Reshaping a minibinder against a Fis family transcriptional regulator

The starting design is a 69-residue minibinder with two helices, set against a Fis family transcriptional regulator from Paraburkholderia caballeronis. All structures and binding effects here are computed estimates that only experiments could confirm.

Target sequence: MSRKTRERRPGPARPPRTQGKSLLLPMAQSLAMQVSIDNHLTLEVLRRGAAESFHLASLRQATYFAMLLNAAGYGDARPGLFRETDDAITRCHASSEQTGIWRIDDDAFDLLCEVLTLHDRQLATVPMYGLMDATRKLQKAAQK

Starting binder: MTREEREEIMREAEEILQELLNLIFDMIDEVLDDGDDEENDEEAARLFELAMELDYYFRRFMRAVARLR

In silico complex, binder last:
Amino acid sequence: MSRKTRERRPGPARPPRTQGKSLLLPMAQSLAMQVSIDNHLTLEVLRRGAAESFHLASLRQATYFAMLLNAAGYGDARPGLFRETDDAITRCHASSEQTGIWRIDDDAFDLLCEVLTLHDRQLATVPMYGLMDATRKLQKAAQK
Amino acid sequence: MTREEREEIMREAEEILQELLNLIFDMIDEVLDDGDDEENDEEAARLFELAMELDYYFRRFMRAVARLR
């Protein structure tokens, strides 16, 4: 077993990972803007009822991403924002499955606007290492 | 193509994207475990931006597919 060869530990609680200069910077601003615009377009498509289930799933994933970043200290979300938004998405998901029309109501729209406004700032300002850590947690949670 | 067939193809495409992202994050982990010098950190940052860009273009692709009748 390859882990057995690592009994020599580098120290009592391995020194904190040194964050290089590249990992302390946000992602490229053009990319952050592209992602932000795409999130808002997705929200608008859902508001019009011209969406697919993928669009709502994408916004739920963005909501969880924003939640994880906020929990890591990146953001100023009011208490309950993410729970209320997730509840609204769940309600709209159930309704959309019933009707076959992928749409959000005005309450979900307002909540998602709050989330995406916060998330725009996160995408523009959160250091790369913070984005990477939150994304990794998202992918583990989304996977069966 | 039926609605159900299109939805299944889109679901399969999302699973493929998830596998690609997992591979990129495995590469990031390997690069960062290899060392903590600036060169490794630059490589990890580039790989992360590639993952974000892949996800962005995937969403554009899905929007294009959704317009197919």

The binder's second helix supplies most of the interface. Its F48 rests on the target's M128, L131, M132 and T135, its E49 lies against target M27 and L31, and its R63 pairs with target D38. From the first helix, F25 meets target T135 and Q139, while R6 and D29 form salt bridges with target E52 and R136. Every mutation below is in the binder, and each mutant is compared with the baseline, the best design so far.

The predicted affinity of F25R+D29I+A45V is compromised. Binder R25 keeps the phenylalanine's partners, and V45 reaches beyond target M128 to S22 and M132. But I29 cannot form the salt bridge with target R136, and R25 brings positive charge into that neighborhood, which may explain the decline.

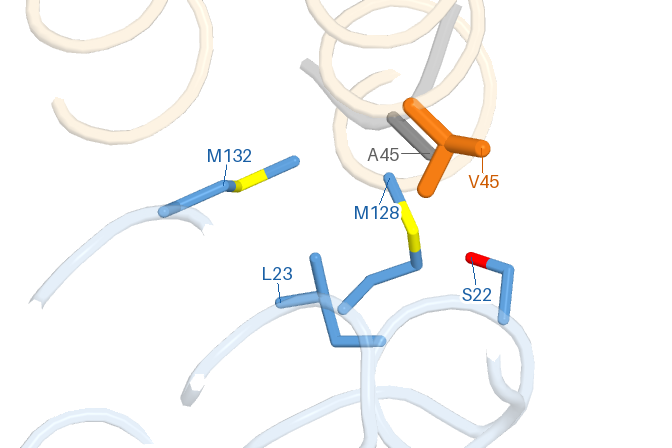
A45V beside target S22, L23, M128 and M132, with the old side chain gray, the new one orange and target residues blue. Dashes in these pictures mark polar contacts in a single prediction; the text follows the consensus of the predictions, so the two can differ.

D36E+D41L+A66F is modelled as a far worse binder. Its L41 still touches target L23 but loses the aspartate's hydrogen bond to the backbone of target G20, a plausible cost. Binder E36 and F66 find no firm partners, and R59 loses contact with target D38.

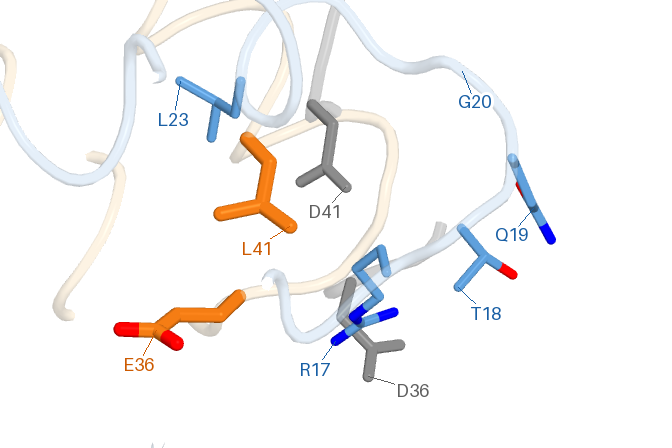
D41L and D36E near target R17, G20 and L23.

L21T+N22L+F48R is expected to make the binder much less potent than the baseline. No reliable bound structure emerges. Binder L21 and N22 only graze the target in the baseline, so suspicion falls on replacing the F48 ring with a charge amid the target's methionines and leucine.

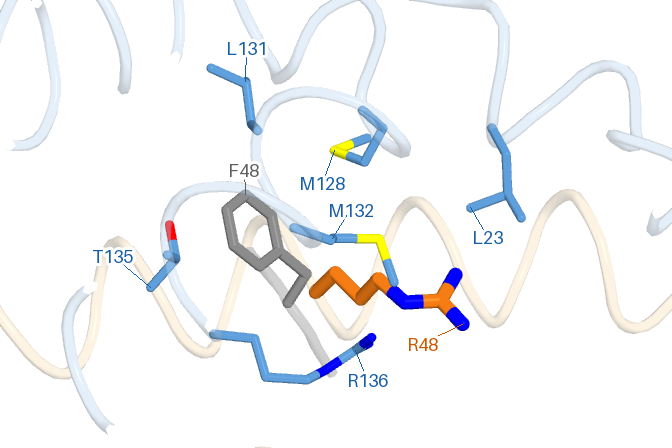
F48R laid onto the baseline pose, among target M128, L131, M132 and T135.

For R3H+E42R+E49F, computed affinity is severely compromised. Again the binding mode is uncertain. Of the replaced binder residues, E49 is the most engaged, lying along hydrophobic side chains while hydrogen bonding to the backbone of target A28. Phenylalanine cannot do that second job, though the other mutations may also contribute.

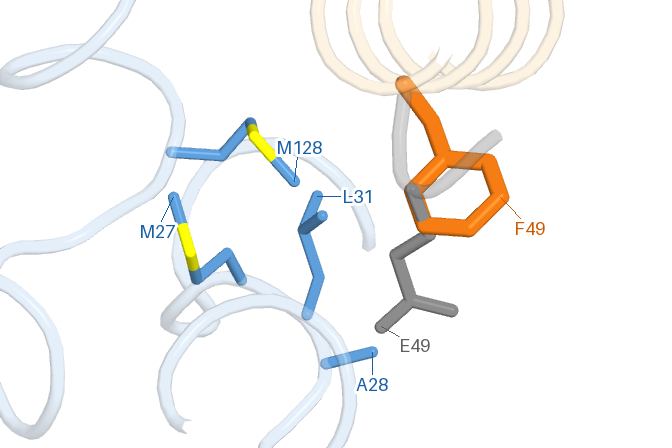
E49F with target M27, A28, L31 and M128.

E7L+A44L+F48I gives a far worse binder in the prediction. The model cannot place it with confidence, even though it removes the like-charge pairing of binder E7 and target E52. Isoleucine may cover the hydrophobic patch less well than F48, or the larger L44 may crowd target M132.

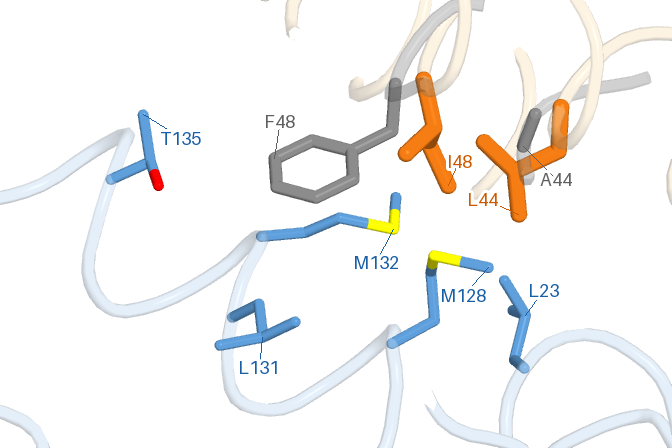
F48I and A44L laid onto the baseline pose, near target M128, L131, M132 and T135.

L21I+D29S+E53D is predicted to leave the binder far less potent. Binder I21 remains marginal, S29 gives up the salt bridge to target R136, and the shorter D53 hardly reaches target L31. Both losses could matter, and this mutant cannot separate them.

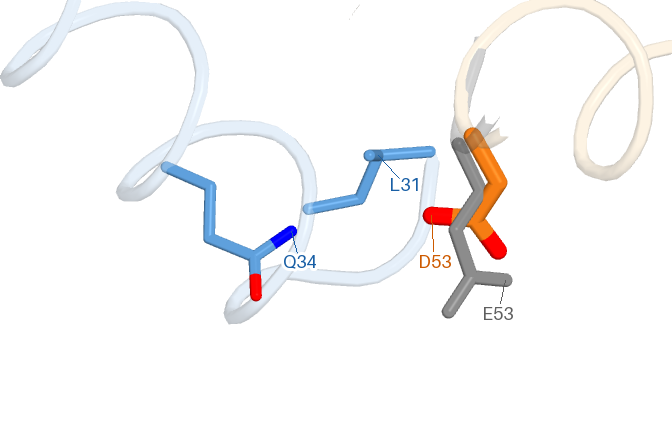
E53D next to target L31 and Q34.

Modelled affinity for R3K+F25Y+L32T is essentially unaltered. Binder Y25 sits on target T135 and Q139 just as phenylalanine does, and the other two mutations shed only faint contacts. New hydrogen bonds from binder E42 to target K21 and S22 bring no net gain, so the starting design remains the baseline.

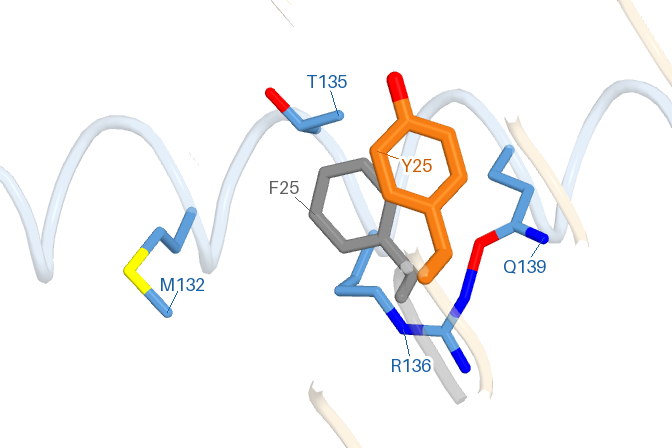
F25Y beside target M132, T135, R136 and Q139.

F25W+D34E+Y56L comes out as a better binder by computation. Its W25 keeps target T135 and Q139 and also spreads over M132 and R136, suggesting that a broader ring suits this surface. Binder L56 retains the tyrosine's contacts with target Q34 and D38, while nearby R59 and R60 gain hydrogen bonds to target N39 and Q34. Binder E34 has no lasting contact. Credit cannot go to one mutation, and all three enter the new baseline.

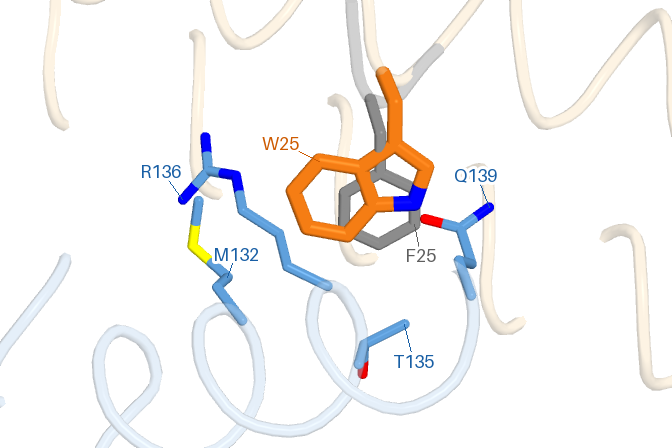
F25W with target M132, T135, R136 and Q139.

L21F+R60N+A66K is expected to lower potency relative to this baseline. Binder K66 gains a salt bridge with target E52 but lacks the alanine's contact with target F54. Meanwhile N60 loses the hydrogen bond to target Q34, and F21 finds no partner. The losses apparently outweigh the new charge pair.

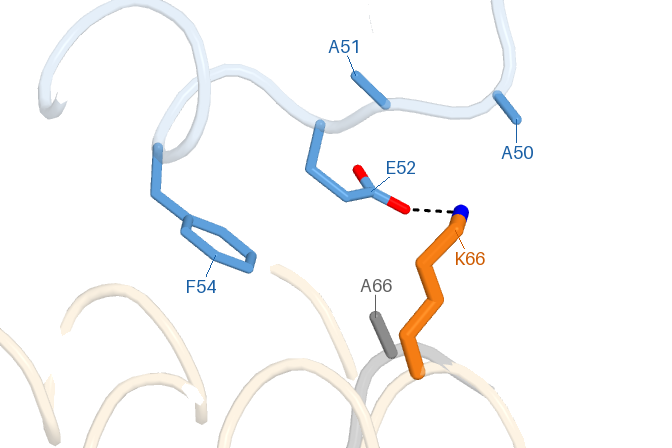
A66K near target E52 and F54.

The predicted affinity of E49I+L56Y+R63N is heavily compromised. Binder I49 keeps only target M128, losing M27, L31 and the backbone bond to A28. Binder N63 bonds to target H55 but surrenders the arginine's links to D38 and T42, while Y56 keeps the leucine's partners. The binder shifts, and its E38 lets go of target K21 and S22. Losing polar anchors at separate sites probably unsettles it.

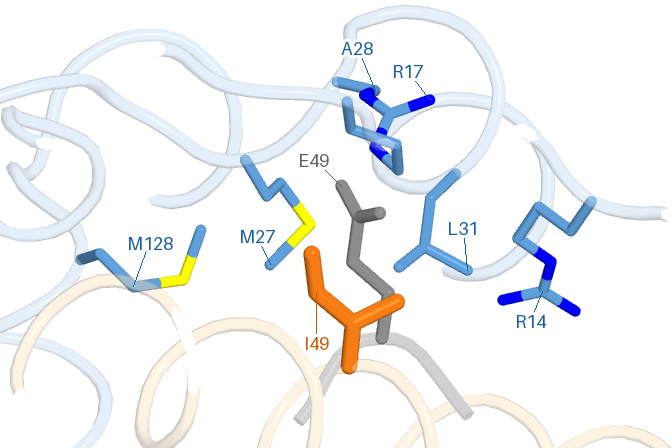
E49I with target M27, A28, L31 and M128.

D29R+E49W+M52D yields a far worse binder, according to the model. With no trustworthy complex, the reasons are guesses. Binder R29 would face the like charge of target R136, W49 replaces the carboxylate that bonds to the backbone of target A28, and D52 puts a charge beside hydrophobic target residues.

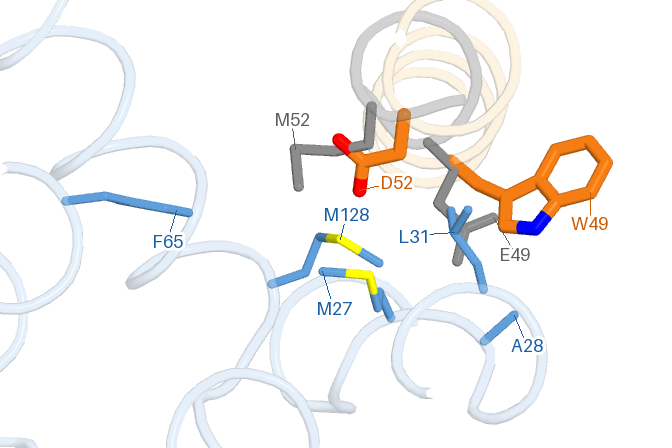
E49W and M52D laid onto the baseline pose, near target M27, A28, L31 and F65.

E42D+L56Y+M62L is computed to make the binder less potent. Its D42 gains a hydrogen bond to target S22, and Y56 and L62 keep their predecessors' partners, but E38 loses its hold on target K21 and S22. Both mutants restoring Y56 show this distant loss, hinting that leucine seats the helix better, although neither tests it alone.

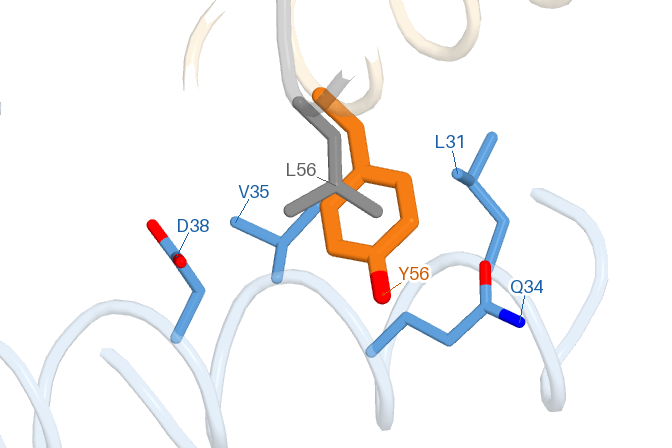
L56Y beside target Q34, V35 and D38.

For L21Y+F48Y+E53K, expected affinity is about unaltered. Binder Y48 preserves the phenylalanine's contacts and adds a hydrogen bond to target T135, consistent with a site that welcomes an aromatic ring. Binder Y21 settles on target Q139 and K53 on target L31. These additions bring no clear advantage and are not kept.

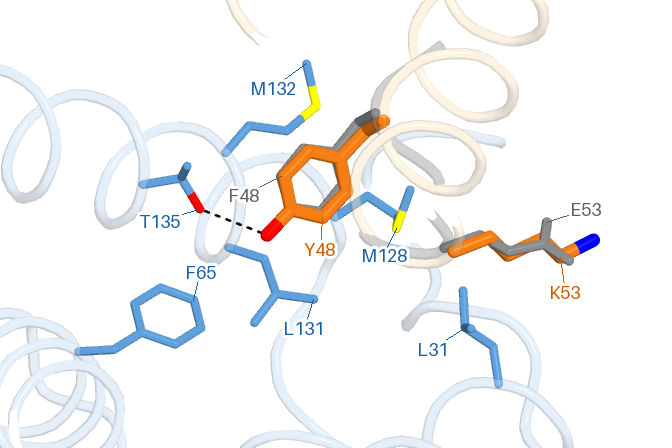
F48Y and E53K with target L31, M128, L131, M132 and T135.

D33T+D36E+E38D shows no real change in predicted binding. Binder T33 drops a faint contact, and E36 stays on target R17. The shorter D38 loses the glutamate's hydrogen bonds to target K21 and S22, so those bonds look dispensable, and their loss alone probably does not explain the earlier declines.

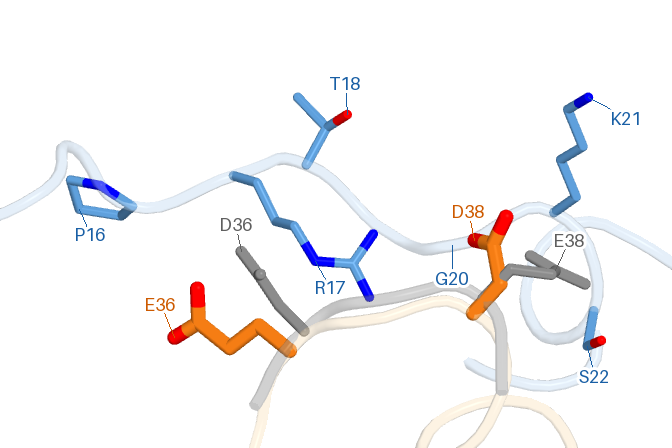
E38D and D36E near target R17, G20, K21 and S22.

E53L+R59N+R60Q is modelled to leave the binder about as potent as the baseline. Its L53 rests more firmly on target L31. Binder N59 trades a salt bridge with target D38 for a hydrogen bond and loses target N39, while Q60 loses target Q34. Better packing may offset these losses, or the two arginines may contribute little.

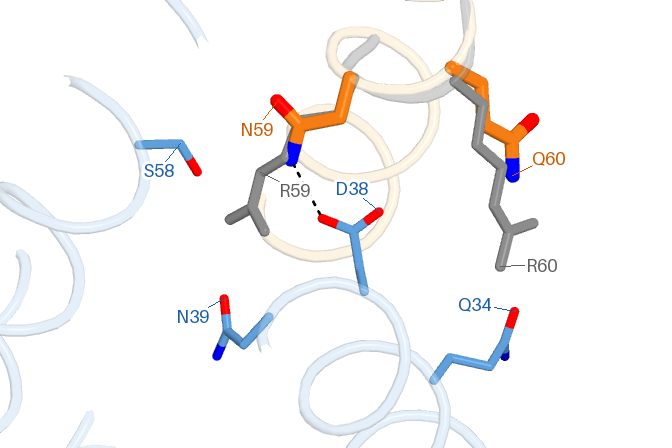
R59N and R60Q near target Q34, D38 and N39.

Computed affinity for M10Y+D36G+M62K is improved. Binder Y10 keeps the methionine's contact with target F54 and also reaches target E52, both lying against it and hydrogen bonding to it. Binder K62 stays on target F54, while G36 in the loop loosens contact with target R17. Along the first helix, R3, R6 and E7 gain polar links to target G100, E52 and S53. Tyrosine plausibly steadies this end, but its effect is not isolated, and all three mutations are kept.

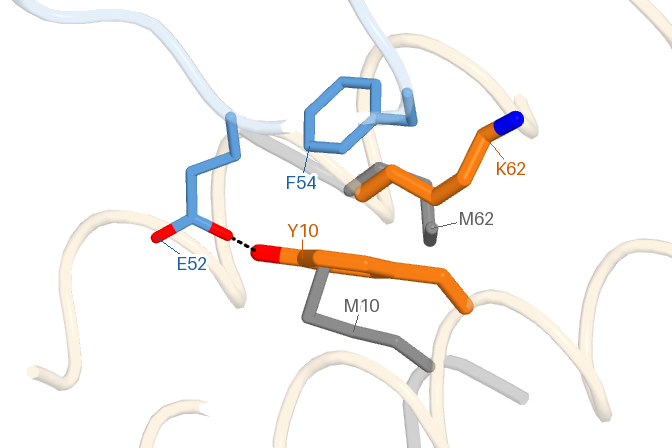
M10Y and M62K with target E52 and F54.

This last mutant is the overall best, carrying M10Y+F25W+D34E+D36G+Y56L+M62K. It is predicted to bind far better than the starting design, with a confidently modelled interface.

Final binder: MTREEREEIYREAEEILQELLNLIWDMIDEVLDEGGDEENDEEAARLFELAMELDLYFRRFKRAVARLR

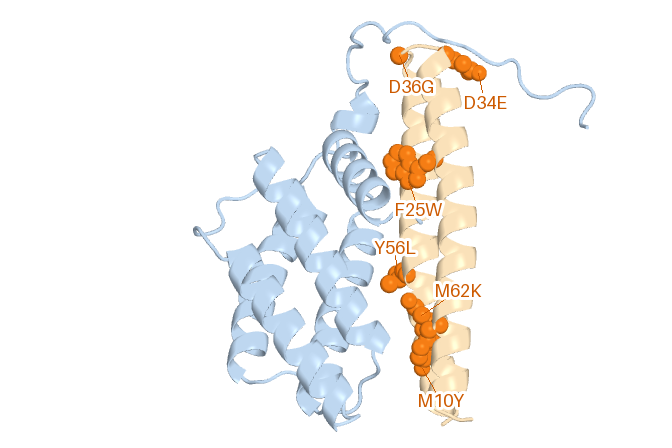
The final complex, with the target pale blue, the binder pale orange and side chains that differ from the start as orange spheres.

The predictions favor aromatic side chains at three binder positions: phenylalanine or tyrosine at 48 on the patch around target M128 and M132, tryptophan at 25 across target M132, T135, R136 and Q139, and tyrosine at 10 against target E52 and F54. Leucine appears preferable to tyrosine at binder position 56.

They also favor retaining the binder's polar anchors: D29 for target R136, D41 and E49 for the backbone of target G20 and A28, and R63 for target D38. Binder positions 38, 53, 59 and 60 appear more forgiving, though aspartate at 53 may be too short. The changes to avoid are a charged or small branched residue at 48, hydrophobic replacements for D41 or E49, and loss of the acid at 29. Because mutations always came in groups, each of these preferences remains an inference.